# Nanobody substitutions against a Hoyosellaceae thioesterase

The target was a thioesterase superfamily protein from Hoyosellaceae.

Target sequence: MADTYKCQVEVRWGDSDMLGHVNNTKFIEYAQEARVRFIAENFGHAFTAGKAVVVRHLEADFERPLFTESGPVTVELEVLTIGTSSFTIRHRVFDNAGQRAGALTAVLVAFSTTSNSSRPLEPAEREGLEAYLVTEE

Starting nanobody (VHH), numbered sequentially along the chain: EVKLVESGGGLVQPGGSLRLSCAASGFTVSDMLMGWYRQTPGKQRDLVADITISGSLHYGDSVKGRFTISRDNTKNTVYLQMNSLKPEDTAVYYCAAITKAGIIISYWGQGTQVTVSS

Computed backbone of the complex, before any changes:
Amino acid sequence: MADTYKCQVEVRWGDSDMLGHVNNTKFIEYAQEARVRFIAENFGHAFTAGKAVVVRHLEADFERPLFTESGPVTVELEVLTIGTSSFTIRHRVFDNAGQRAGALTAVLVAFSTTSNSSRPLEPAEREGLEAYLVTEE
Amino acid sequence: EVKLVESGGGLVQPGGSLRLSCAASGFTVSDMLMGWYRQTPGKQRDLVADITISGSLHYGDSVKGRFTISRDNTKNTVYLQMNSLKPEDTAVYYCAAITKAGIIISYWGQGTQVTVSS
Repeated sequence: MADTYKCQVEVRWGDSDMLGHVNNTKFIEYAQEARVRFIAENFGHAFTAGKAVVVRHLEADFERPLFTESGPVTVELEVLTIGTSSFTIRHRVFDNAGQRAGALTAVLVAFSTTSNSSRPLEPAEREGLEAYLVTEE
Repeated sequence: EVKLVESGGGLVQPGGSLRLSCAASGFTVSDMLMGWYRQTPGKQRDLVADITISGSLHYGDSVKGRFTISRDNTKNTVYLQMNSLKPEDTAVYYCAAITKAGIIISYWGQGTQVTVSS
């Protein structure tokens, strides 16, 4: 069974609108924060100067409202696909009561700032992603 | 230009303490994932601690309870307070900043040596 990566993200006072609802754009920011940490942890020893990862595509579903009091939120990440130079991450955002409030899917591409182009995933990067790869039929 | 400068390393006896500093310029430390990594010769860099943009903290298992990462936005500096130091903590310690935007890129400092020895 694949592992699920979990990251708690703080909901800040300024994240909410005048109705007390967390702005929907903040769901993207919460997912982004968790995704950056996931990449740092799983690409760490291979993630050096000249190597980058680029978000190529992002989809978001806003399912239930979040409030300032809903924090900290938990963002769960799983890898859906791993290609030669790309991978897809599913993010699920949960309030502090464990209810799912949103889901986001991102396609990321390994990138080289040296060649200014996409690059194949390094073996260590691929190994780190595989630990979280969902094996669905 | 993003720049990270580590300081505060040195020689310390087992059980001692050190505080590492990472002075940042070219960006605001609260805008990136900030972390400390360490490396011994012949080994890959290991995560020691990080602090996310929202302020969430993460520690490597071997340092949990002994090390504390913190951030001072007024000085644009990230710290690593290292207590109860052990010989196993001997390494070069690197500060890292990782962007959150559509491009995830890492920036690294030059490193500061920590040696724990009697």

All structures and outcomes described here were computed, and none was measured in an experiment.

## 1. D50K

Computed binding went down sharply when D50K was made in CDR2 of the starting design. The binder's D50 had formed a salt bridge with target R37 while lying near the negative charge of target E41. With lysine, the nanobody could not be placed reliably on the target. The charge reversal probably turned attraction to R37 into repulsion, which the nearby E41 did not offset. The starting design remained the current lead.

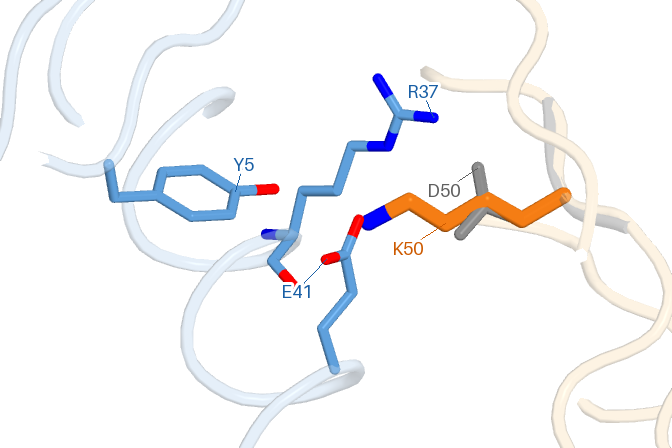
D50K is laid onto the earlier design's pose, with the old side chain in gray, the new one in orange and target residues Y5, R37 and E41 in blue. The close-ups each come from a single predicted structure, whose polar contacts are dashed; the text follows the consensus of the predictions, so the two can differ.

## 2. S106P

The CDR3 substitution S106P ranked better than the starting design. Serine had rested against target F47, and proline kept that contact while also reaching T48. Elsewhere, a hydrogen bond to target R37 passed from the binder's H58 to the backbone of its S56. Proline's nonpolar ring plausibly suited an aromatic neighbor better than a hydroxyl group did. This variant became the current lead.

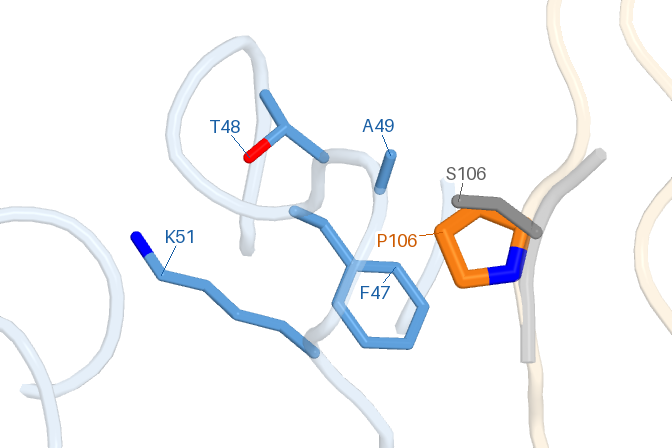
S106P is shown with target residues F47, T48, A49 and K51.

## 3. I104M/P106A

Made together in CDR3, I104M/P106A came out behind in the prediction. The binder's I104 had touched target V36 and F47 and formed a backbone hydrogen bond with V53. Methionine preserved these interactions and added packing against target I39 and V53, while alanine at 106 kept F47 but lost T48. Wider contact at 104 was therefore not enough to improve the design. Methionine's flexibility or the loss of proline may have carried a cost, but the pair did not separate them. Neither substitution was kept.

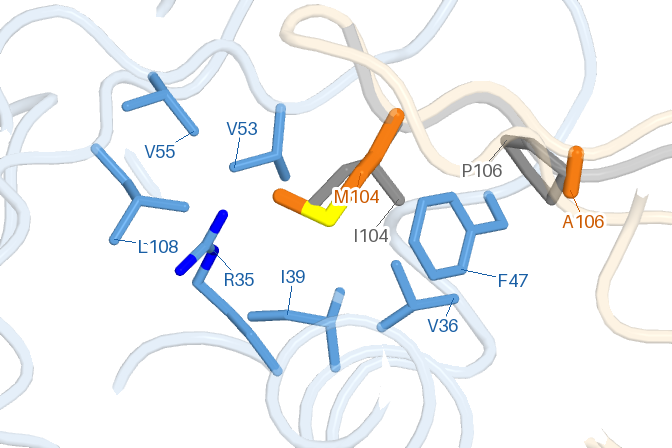
I104M/P106A appears among target residues including V36, I39, F47 and V53.

## 4. I104W

With I104W alone, the nanobody was predicted to bind far more weakly than the current lead. No dependable model of the complex emerged, so the new contacts were unknown. Isoleucine had sat against target V36 and F47 with its backbone paired to V53. Tryptophan is also hydrophobic, but its large, rigid ring probably could not fit there without disturbing that pairing. I104 stayed.

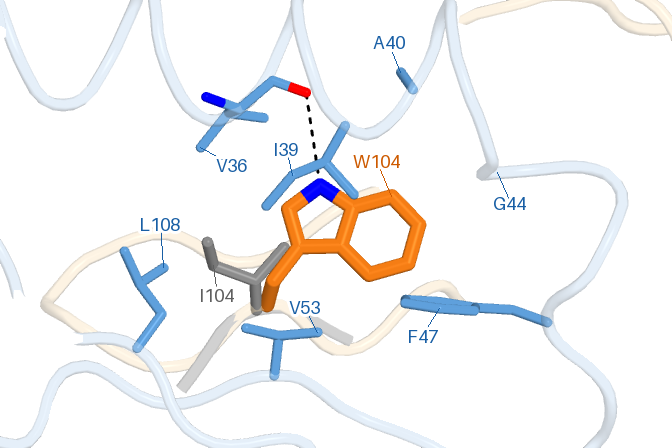
I104W is drawn with surrounding target residues, including V36, I39, F47 and V53.

## 5. I53V/P106N

The I53V/P106N variant ranked far worse, and its position on the target was uncertain. In the current lead, I53 of CDR2 only grazed target R12 and E33, whereas P106 lay against target F47 and T48. Placing a polar amide beside F47 may have been unfavorable, although shortening residue 53 could also have unsettled CDR2. Neither substitution was tested alone, and both were dropped.

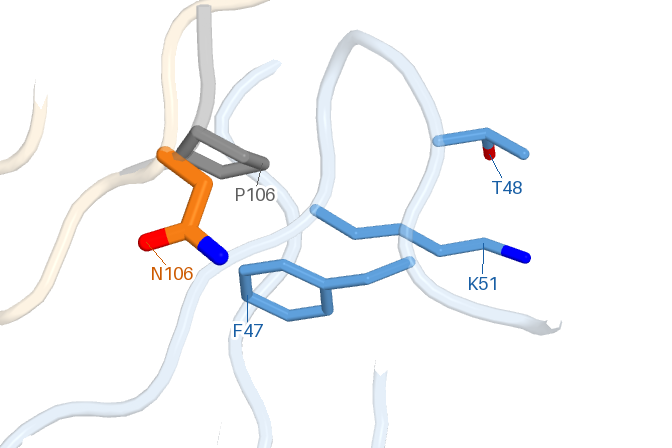
P106N is shown beside target residues F47, T48 and K51.

## 6. I98L/I104L

The CDR3 pair I98L/I104L sent computed binding steeply down. The binder's I98 had covered target V36 and A40, and its I104 had met V36 and F47, but the variant gave no trustworthy arrangement for comparison. Leucine matches isoleucine in size and branches one carbon farther from the backbone. The result suggested that shape mattered at one or both positions, beyond hydrophobicity alone. The current lead kept both isoleucines.

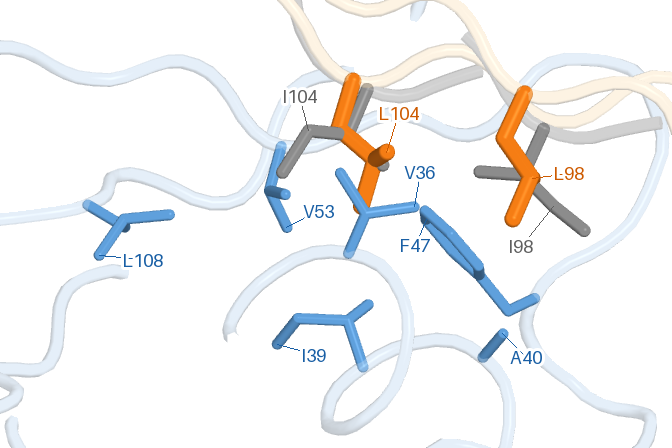
I98L/I104L appears with target residues V36, I39, A40, F47, V53 and L108.

## 7. T52S/A101G

T52S/A101G, which removed a methyl group from each of CDR2 and CDR3, came out ahead in the prediction. Serine at 52 retained threonine's hydrogen bond and packing with target E33. Alanine at 101 had scarcely reached target Q32, whereas glycine formed a backbone hydrogen bond to it. The binder's S56 also gained a hydrogen bond to E33. The smaller residues may have let the loops settle more comfortably, though the share due to each was unknown. Both were carried into the current lead.

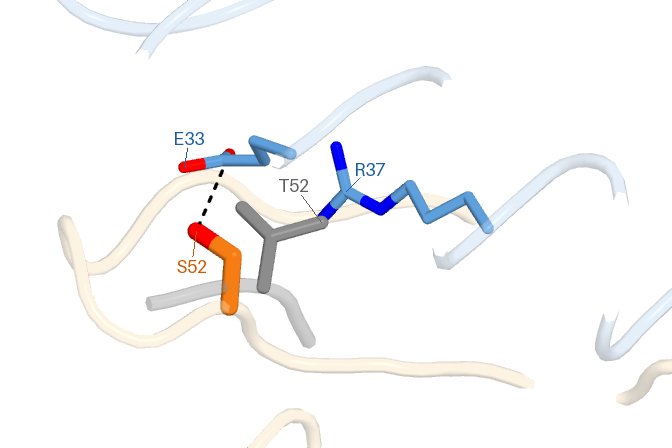
T52S is shown with target residues E33 and R37.

## 8. I105Q

Computed binding was essentially unchanged by I105Q in CDR3. Isoleucine had made only glancing contact with target K51, A52 and T113, and glutamine lay more closely against A52. The binder's I104 picked up target I39, while its S56 lost the hydrogen bond to E33. Tolerance of a polar residue suggested that the side chain at 105 contributed little, in contrast to its neighbor at 104. The substitution was not retained.

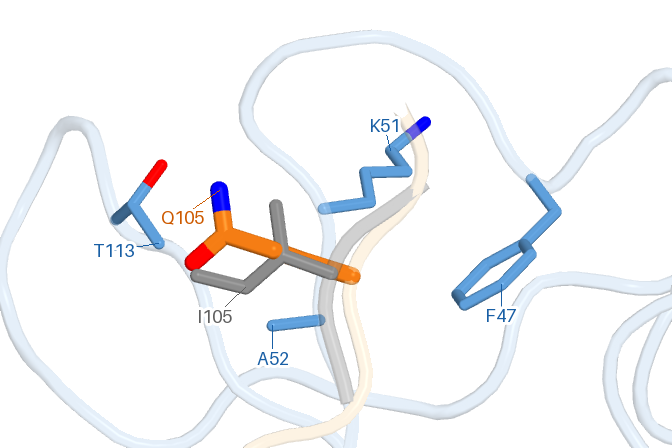
I105Q is drawn beside target residues F47, K51, A52 and T113.

## 9. K100V

The K100V variant was predicted to bind more tightly than the current lead. Lysine at this CDR3 position had only brushed target Q32 and V36, and valine packed against both. A compact, nonpolar side chain probably suited this face of the target helix better than a long, charged one.

Nearby, the binder's G101 lost its hydrogen bond to Q32, so that bond was apparently dispensable. Its S56 exchanged a hydrogen bond to target R37 for one to the backbone of E10, and its Q44 stopped packing against target H45. The variant became the current lead.

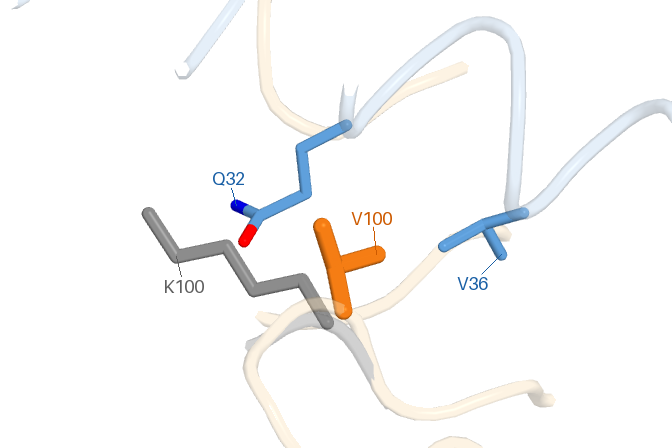
K100V appears with target residues Q32 and V36.

## 10. L57W/G101F

Combining L57W in CDR2 with G101F in CDR3 gave a variant that ranked worse. Neither aromatic ring found much to rest on. W57 remained at the fringe of target R37, as leucine had been, and F101 only skimmed target Q32. The binder gained packing elsewhere, against target E41, A49 and V53, but its S56 lost the bond to the E10 backbone. These contacts did not clearly explain the decline, although losing glycine's backbone freedom may have contributed. Both substitutions were left behind.

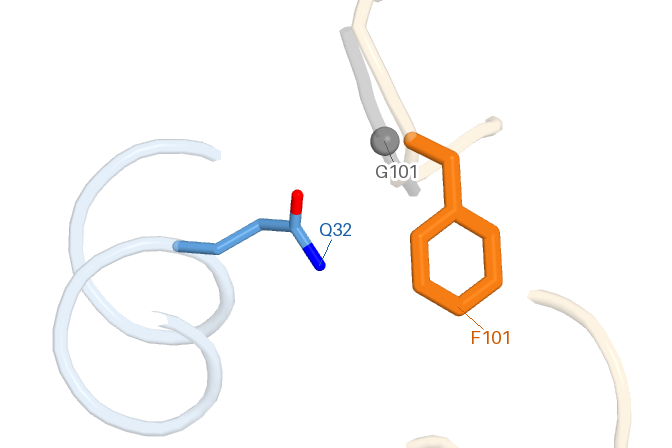
G101F is shown next to target residue Q32.

## 11. S52R

S52R came out far behind in the prediction. Serine at this CDR2 position had hydrogen-bonded to target E33. Arginine formed a salt bridge with the same residue, but also brought its positive charge close to target R37. The binder's S54 lost its hydrogen bonds to target R12 and E33. Since both serine and threonine had been accommodated at 52, arginine's bulk and the repulsion from R37 probably outweighed the salt bridge. S52 was kept.

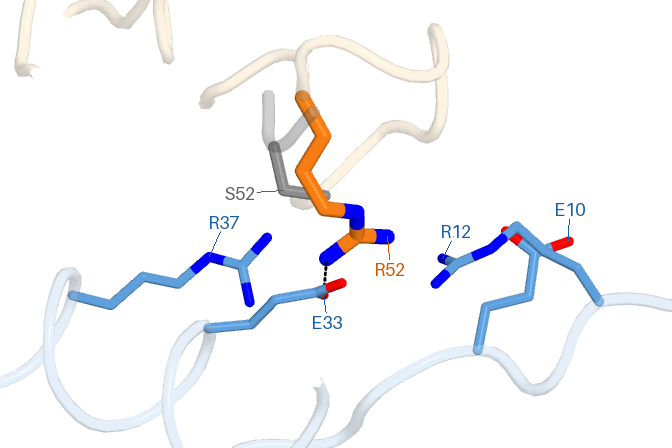
S52R is drawn among target residues E10, R12, E33 and R37.

## 12. G102L

The CDR3 substitution G102L ranked about level with the current lead. Glycine's backbone had hydrogen-bonded to that of target V55, in a strand. Leucine preserved the bond and added side-chain contact with V55 to no evident benefit. The useful interaction here seemed to be the backbone pairing, which either residue could supply. Glycine remained in place.

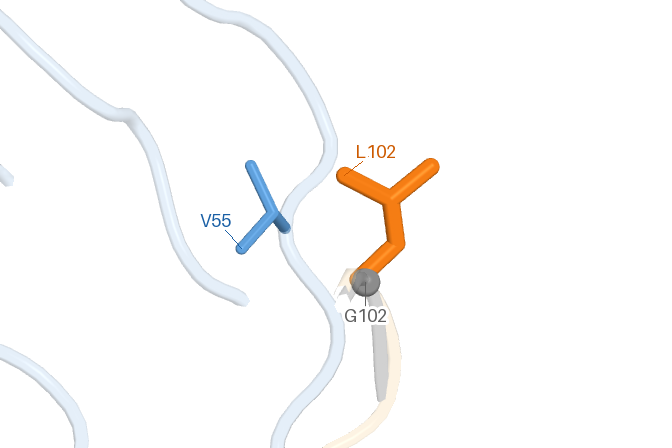
G102L is shown beside target residue V55.

## 13. D50Y/S54R

Computed binding went up with D50Y/S54R in CDR2. Tyrosine gave up aspartate's salt bridge to target R37, but hydrogen-bonded to R37 and E41 and lay against both, as well as A40. At 54, serine's hydrogen bonds to target R12 and E33 gave way to arginine's salt bridges with D15 and E29. R54 also bonded to the target's E10 backbone and packed against R12, Y30 and E33, despite sharing R12's charge.

The binder's framework Y37 gained contacts with target A40 and G44, while its S52 and S56 lost some of theirs. Neutral tyrosine plausibly suited the mixed charges around position 50, and arginine's length let it reach an acidic patch. Neither could be credited alone, and both entered the current lead.

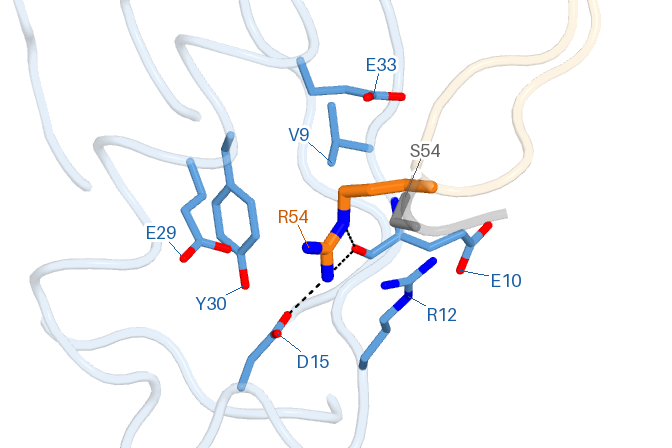
S54R appears with target residues including E10, R12, D15, E29, Y30 and E33.

## 14. H58K/P106A

H58K/P106A made no appreciable difference to predicted binding. In CDR2, lysine kept histidine's contact with target E41 and added a salt bridge to it. In CDR3, alanine touched target F47 as proline had. An exposed salt bridge often yields little because both charges already interact well with water, but a gain at one position could also have masked a loss at the other. The current lead was unchanged.

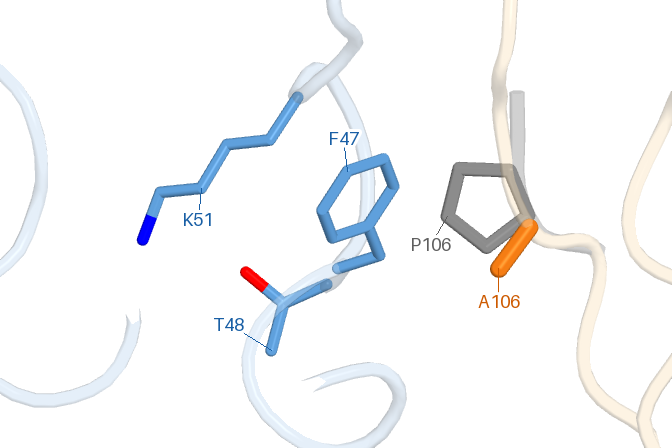
P106A is shown with target residues F47, T48 and K51.

## 15. I103V/P106F

The prediction put I103V/P106F, both in CDR3, roughly even with the current lead. Valine maintained isoleucine's contact with target V54. Phenylalanine extended beyond target F47 to I39 and G44, but the binder's L33 and I98 lost contact with target A40, and its I104 lost F47. The large ring may simply have replaced packing that other residues had provided. Neither substitution was adopted.

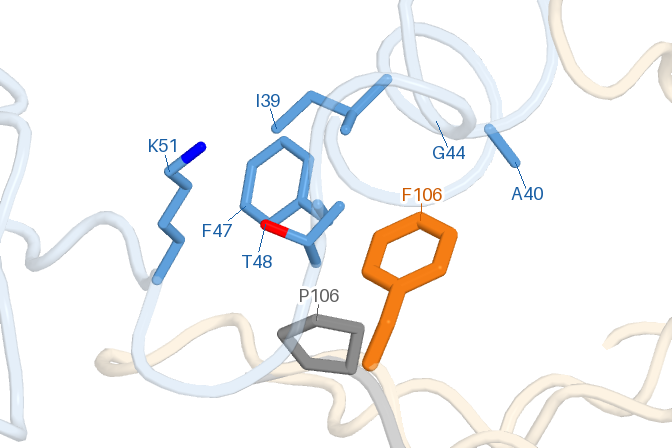
P106F is drawn with target residues including I39, A40, G44 and F47.

## The best design and what the target favored

The best design came from variant 13 and carried D50Y/T52S/S54R/K100V/A101G/S106P relative to the start. It ranked far better than the starting nanobody, and its interface was predicted with confidence.

Final sequence: EVKLVESGGGLVQPGGSLRLSCAASGFTVSDMLMGWYRQTPGKQRDLVAYISIRGSLHYGDSVKGRFTISRDNTKNTVYLQMNSLKPEDTAVYYCAAITVGGIIIPYWGQGTQVTVSS

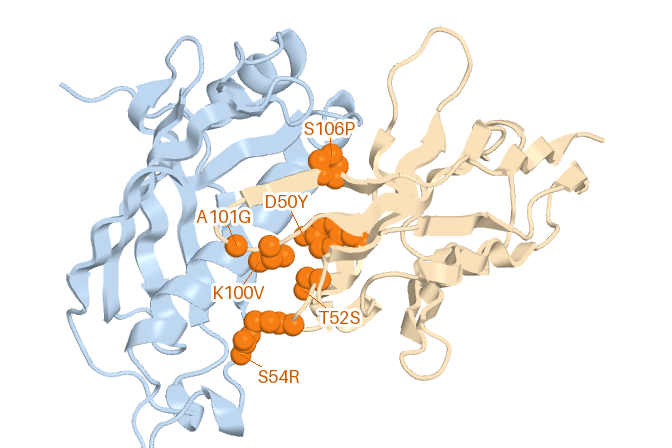
The whole final complex is shown with the target in pale blue, the binder in pale orange and the side chains that differ from the start as orange spheres.

In CDR3, the predictions favored compact hydrophobic side chains. The binder's I98 and V100 covered the target helix around V36, I104 fitted against target I39, F47 and V53, and I103 met target V54. Backbone hydrogen bonds from positions 102 and 104 tied the loop to the target strand at V55 and V53. Position 106 did best with a nonpolar residue against F47: proline ranked above serial alternatives only in the direct comparison with serine, and alanine and phenylalanine each appeared in a pair that held level.

In CDR2, the predictions favored polar side chains matched to a surface of mixed charge. The best combination placed tyrosine at 50 against target R37 and E41, a small hydroxyl residue at 52 beside E33, and arginine at 54 within reach of D15 and E29. L33 in CDR1 and framework residues such as Y37, Q44 and W108 completed the binder's footprint.

The predictions argued against lysine at 50 or arginine at 52, both near target R37, and against tryptophan at 104. Paired substitutions gave less specific warnings about replacing the isoleucines at 98 and 104, putting asparagine at 106, or adding aromatic bulk at 57 and 101. Extra contact at 102 or 105 brought no computed benefit.